Q: The target is an anti-sigma factor antagonist: MIHSTPHSHDITVVRPGVERLTAINAKTFKEEVGALVEAGAGRLVIDFKETTFLDSSGLGALTGVLKKIGHRGDLVVCGLSAEVEQLFRICRMDRVFTVYRDEASAIQALSEKA

The starting antibody Fv, its heavy chain (HC) and light chain (LC) each numbered sequentially, is: VH: QVQLQESGPGLVKPSETLSLTCTVSGFSIRDYQAHWVRQAPGKGLEWLGVINGYDDPDYNTPFTSRLTISVDTSKNQFSLKLSSVTAADTAVYYCARQFNTYFDHWGQGTLVTVSS VL: EIVLTQSPDFQSVTPKEKVTITCRASQSTDAFLHWYQQKPDQSPKLLIKHDSQRVSGIPSRFSGSGSGTDFTLTINSLEAEDAATYYCQQMDFLTVTFGQGTKLEIK

A: All structures and outcomes here are computed predictions, not measurements.

Q: The first step is HC N100Y. The asparagine hydrogen-bonds to the target's L75 backbone and T98 backbone and side chain. In which direction does the edit push predicted binding?

A: Sharply downward. The variant cannot be placed reliably on the target. Tyrosine is probably too bulky to reproduce these close bonds. The start remains the baseline, the best design so far, on which each edit is made.

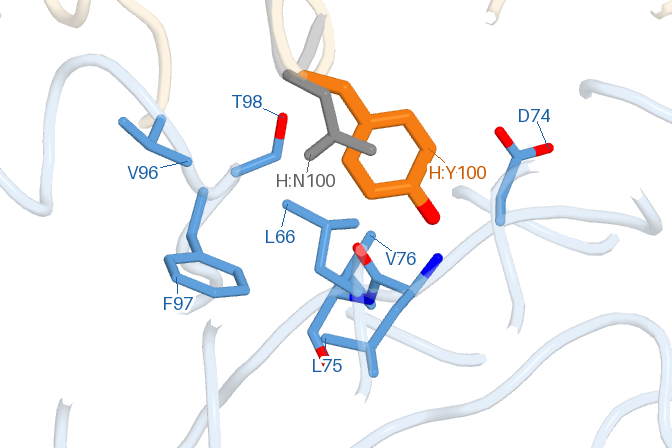
HC N100Y is overlaid on the earlier pose near target L75 and T98, with the old side chain gray, the new one orange and target residues blue. Only one of the repeated predictions is pictured each time, with dashes for its possible hydrogen bonds; only those that persist from model to model count as bonds in the text.

Q: HC N52 hydrogen-bonds to target D94. Which bin does HC N52H belong in: stronger binder, weaker binder or no change?

A: A much weaker predicted binder, with no dependable binding arrangement. The larger ring may not fit where the amide meets D94.

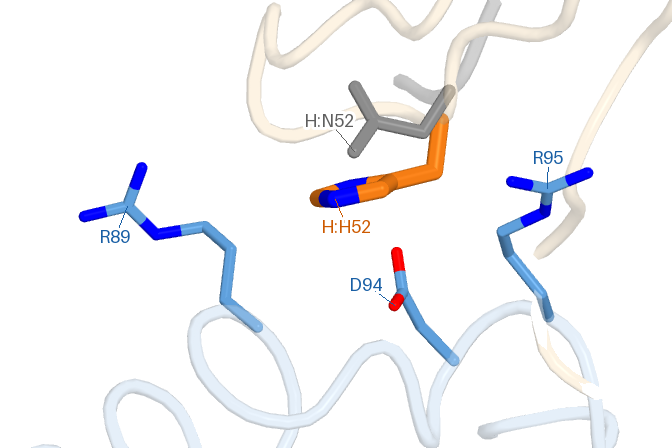
HC N52H is shown with target R89, D94 and R95.

Q: HC F99 rests against target D74, V76, T98 and K113. What verdict would you give HC F99H?

A: Unfavourable; predicted binding falls steeply, and the complex becomes uncertain. A smaller, more polar ring probably covers this patch poorly.

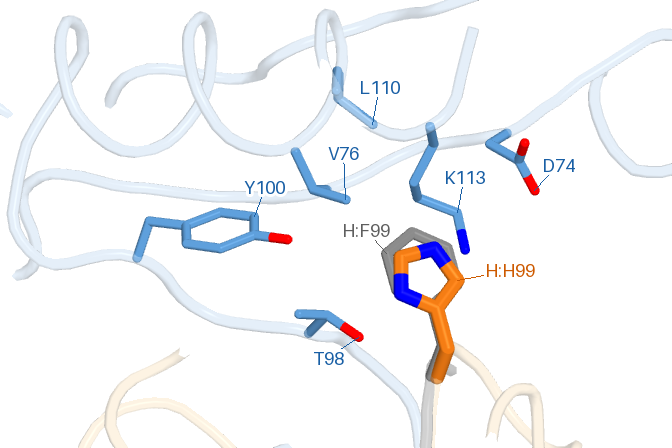
HC F99H is overlaid on the earlier pose near target D74, V76, T98 and K113.

Q: LC D51 only grazes target H71. Does LC D51G help or hurt?

A: It hurts predicted binding. Glycine makes no lasting contact, and LC F32 loses target G70. LC D30 trades a backbone hydrogen bond to target K67 for a salt bridge. Glycine may loosen its loop and shift the neighbours.

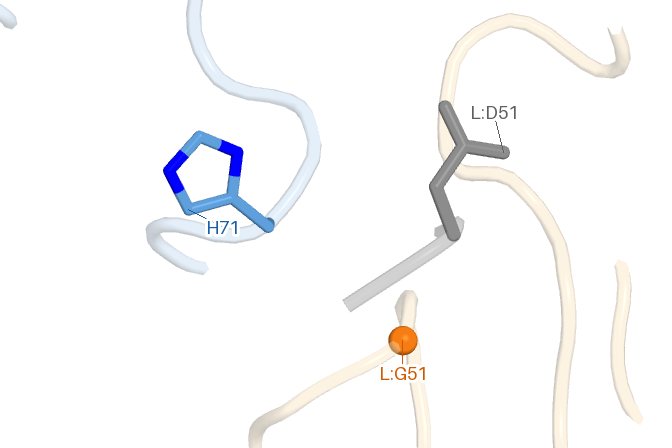
LC D51G is shown with target H71.

Q: HC F99V replaces the ring lying against target V76 and its neighbours. Is it correct to say this variant outperforms the baseline?

A: Incorrect; it is predicted to underperform badly and has no trustworthy placement. Valine is hydrophobic but probably too short to span the patch.

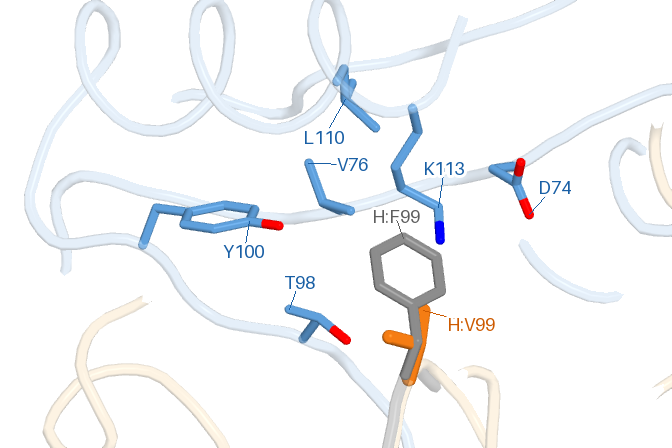
HC F99V is overlaid on the earlier pose near target D74, V76, T98 and K113.

Q: HC D58 forms salt bridges with target R92 and R95. Is HC D58Y going to bind worse?

A: Yes, far worse in the prediction. Tyrosine finds no stable contact, and HC V50 loses touch with target R95. A neutral ring presumably cannot replace a negative charge beside two arginines.

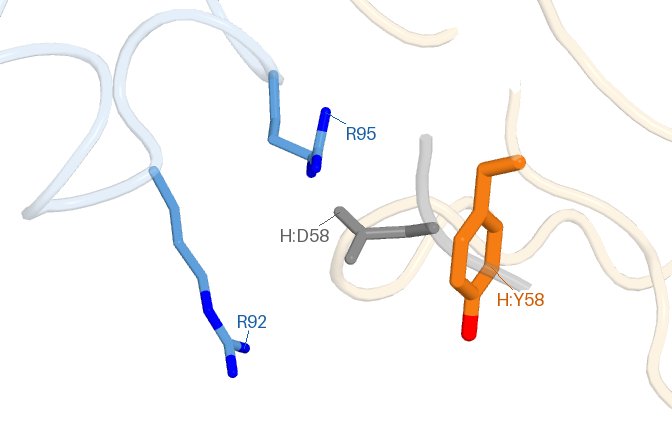
HC D58Y is shown with target R92 and R95.

Q: HC Y54 leans on target E85 and hydrogen-bonds to it. In which direction does HC Y54R push binding?

A: Upward, as modelled, so it joins the baseline. Arginine forms a salt bridge with target E85 and lies against target R89 despite their like charges. Elsewhere, LC Q53 gains contacts with target G70, H71 and G73, while HC V50 loses target R95. The new charge pair may contribute, but so may those distant shifts.

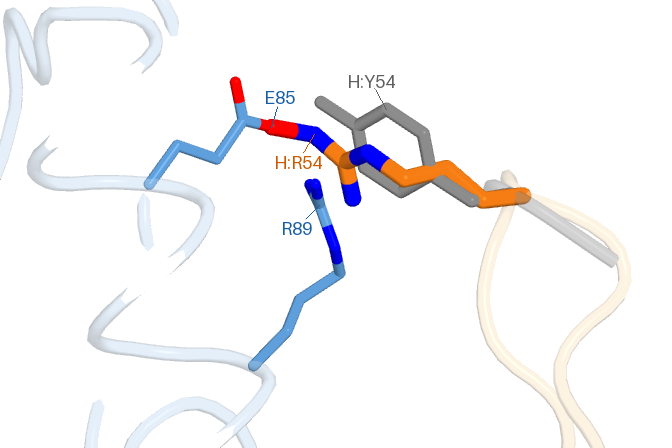
HC Y54R is shown with target E85 and R89.

Q: LC D92 has no consistent target contact. How would you sort LC D92G: stronger, weaker or no change?

A: No real change in predicted binding, so the edit is not kept. Glycine does not engage the target either, which probably explains it.

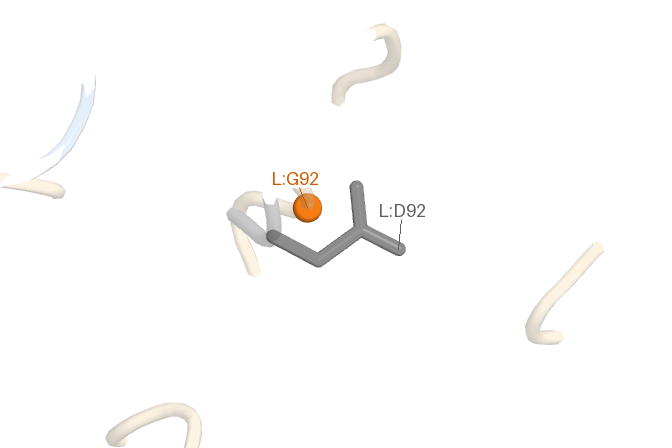
LC D92G is shown with no target residue close enough to draw.

Q: In this baseline, LC D51 hydrogen-bonds to target H71. What is your verdict on LC D51W?

A: Unfavourable; predicted binding goes down. Tryptophan lies against H71, LC H50 gains contacts with target H71 and G73, and LC Q53 loses its bond to the target's G70 backbone. The added packing apparently cannot make up for the small polar residue.

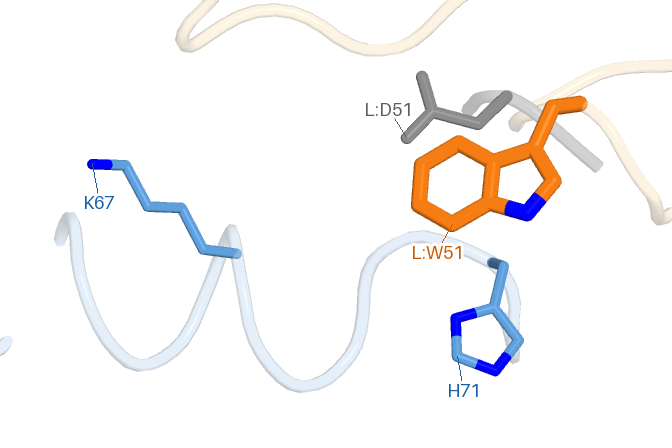
LC D51W is shown with target K67 and H71.

Q: LC H50 sits against target G70 and hydrogen-bonds to its backbone. Does LC H50L help or hurt?

A: It hurts predicted binding greatly. Leucine still touches G70, but its side chain cannot hydrogen-bond. HC N100 also loses its bond to target L75, and LC Q53 its packing against target H71. This stretch of backbone seems to need a polar partner.

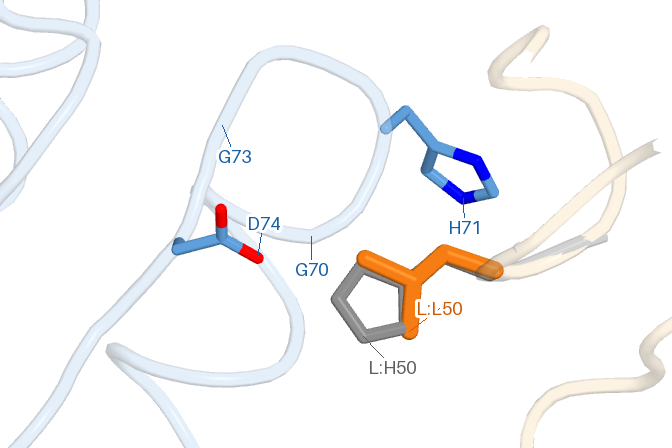
LC H50L is shown with target G70, H71, G73 and D74.

Q: HC F99L puts leucine where the ring meets target D74, V76, T98 and K113. Is it going to bind worse?

A: Yes, it is expected to bind far worse, and no reliable complex emerges. Taken with histidine and valine, this suggests the site needs a side chain that is at once large, flat and nonpolar.

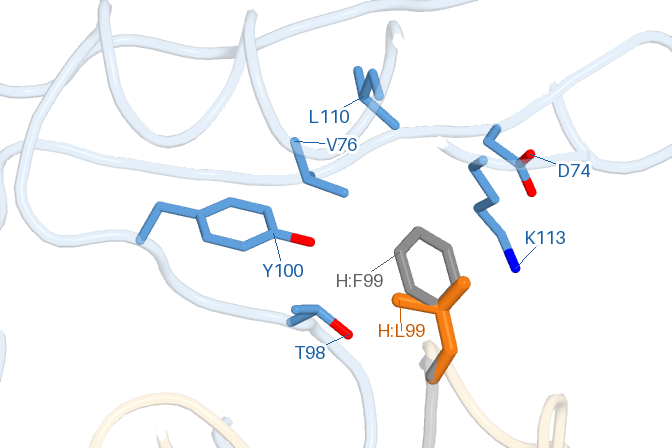
HC F99L is overlaid on the earlier pose near target D74, V76, T98 and K113.

Q: LC D51L replaces the aspartate bonded to target H71. Which way does it push binding?

A: Downward, in the prediction. Leucine holds no target contact, and LC F32 loses target K67. HC N100 gives up bonds to the target's L75 and T98 backbone while gaining one to target D74. Since glycine and tryptophan also fall short, aspartate may help seat the surrounding loops.

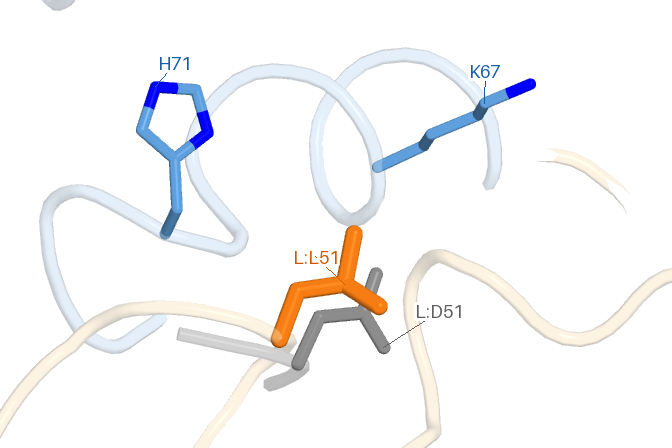
LC D51L is shown with target K67 and H71.

Q: HC Y32 lies against target T98 and Y100 and hydrogen-bonds to the latter. Is HC Y32W a stronger binder, a weaker one or unchanged?

A: A far weaker predicted binder, whose position on the target is uncertain. Tryptophan lacks the hydroxyl and may be too wide here.

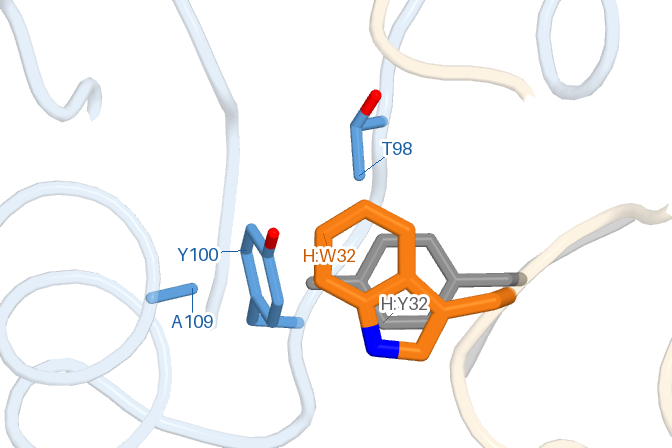
HC Y32W is shown with target T98, Y100 and A109.

Q: HC Q33 hydrogen-bonds to the backbone of target D94. What verdict does HC Q33N get?

A: Favourable; predicted binding goes up, and the edit joins HC Y54R in the baseline. Asparagine makes the same bond, so the contacts do not explain the gain. A shorter side chain might give up less freedom in forming it.

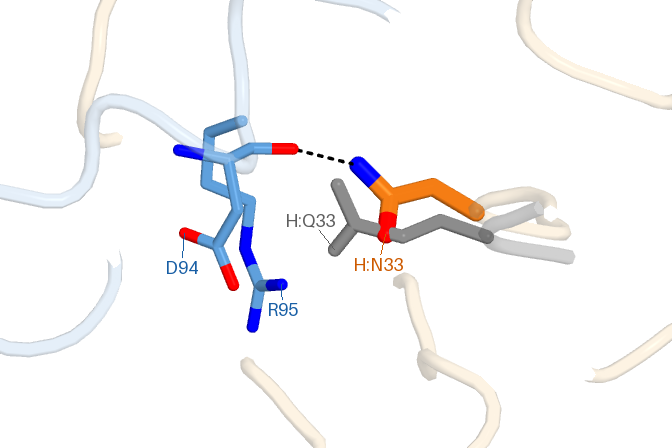
HC Q33N is shown with target D94 and R95.

Q: HC R54 now rests against the like-charged target R89, without the salt bridge to target E85. Does reverting it with HC R54Y help or hurt?

A: It hurts modelled binding, so arginine stays. Tyrosine regains its hydrogen bond to E85, and HC D56 gains a salt bridge with target R92, so the contacts do not account for the loss. Arginine comes out ahead in both comparisons, but one fixed salt bridge is unlikely to be the whole reason.

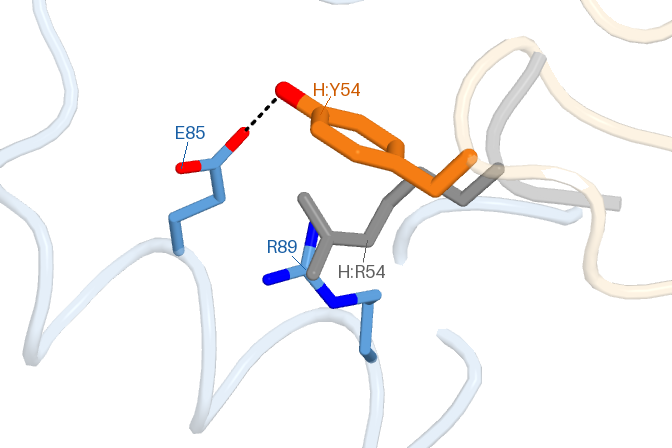
HC R54Y is shown with target E85 and R89.

Q: LC Q53 hydrogen-bonds to the target backbone at G70 and G73 and sits against G73. Is it correct that LC Q53L outperforms the baseline?

A: Correct; it is predicted to bind better and becomes the baseline. Leucine gives up those bonds and lies along target H71, R72 and G73. Broader packing probably outweighs hydrogen bonds that water could also supply.

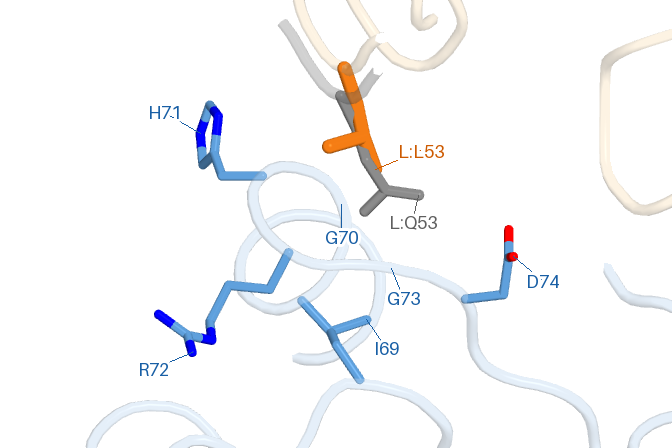
LC Q53L is shown with target G70, H71, R72 and G73.

Q: HC D104 forms a salt bridge with target K113. Is HC D104E going to bind worse?

A: No, it is predicted to bind about equally, and the baseline keeps aspartate. Glutamate preserves the salt bridge. Target K113 gains a hydrogen bond from HC Y102 and swaps one positive neighbour, HC R97, for another, LC K49. Either acid seems able to reach this flexible lysine.

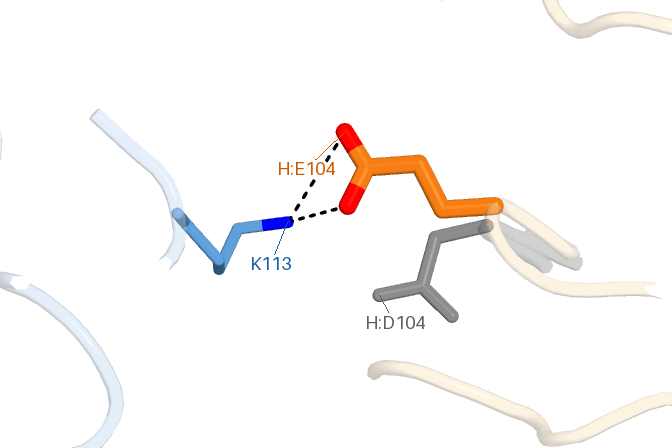
HC D104E is shown with target K113.

Q: Which design ranks highest overall?

A: HC Q33N + HC Y54R + LC Q53L, which is predicted to bind far better than the start and has a confidently modelled interface. Its sequence is: VH: QVQLQESGPGLVKPSETLSLTCTVSGFSIRDYNAHWVRQAPGKGLEWLGVINGRDDPDYNTPFTSRLTISVDTSKNQFSLKLSSVTAADTAVYYCARQFNTYFDHWGQGTLVTVSS VL: EIVLTQSPDFQSVTPKEKVTITCRASQSTDAFLHWYQQKPDQSPKLLIKHDSLRVSGIPSRFSGSGSGTDFTLTINSLEAEDAATYYCQQMDFLTVTFGQGTKLEIK

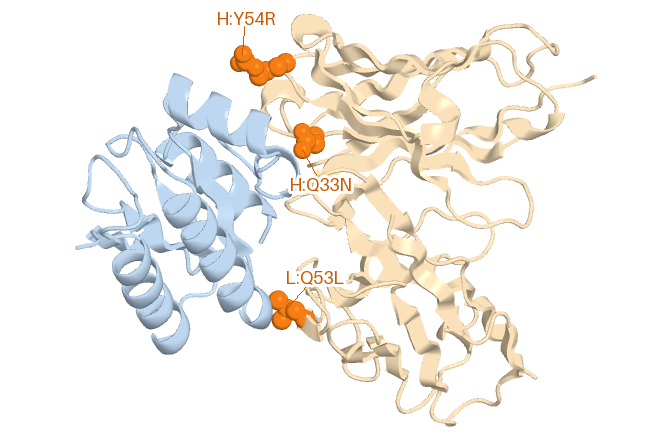
The final complex has the target in pale blue and the binder in pale orange, with side chains that differ from the start as orange spheres.

Q: What does this target want from a binder?

A: The predictions favour a closely fitted heavy-chain core. HC F99 lays a nonpolar ring across target D74, V76, T98, L110 and K113, and HC N100 offers a small amide to the target backbone at L75 and T98. Tyrosine at HC 32 meets target Y100, and compact asparagines are preferred at HC 33 and 52, near target D94.

Around that core, they favour an acid at HC 58 for target R92 and R95, either acid at HC 104 for target K113, and arginine over tyrosine at HC 54 near target E85. Along target G70 to G73, they favour a hydrogen-bonding histidine at LC 50, aspartate at LC 51 and leucine for packing at LC 53.

They argue against larger rings at HC 32, bulky replacements at HC 52 or 100, smaller side chains at HC 99, and losing the charge at HC 58 or LC 51. Hydrophobic edits need judging site by site: leucine improves predicted binding at LC 53 but weakens it at LC 50 and 51.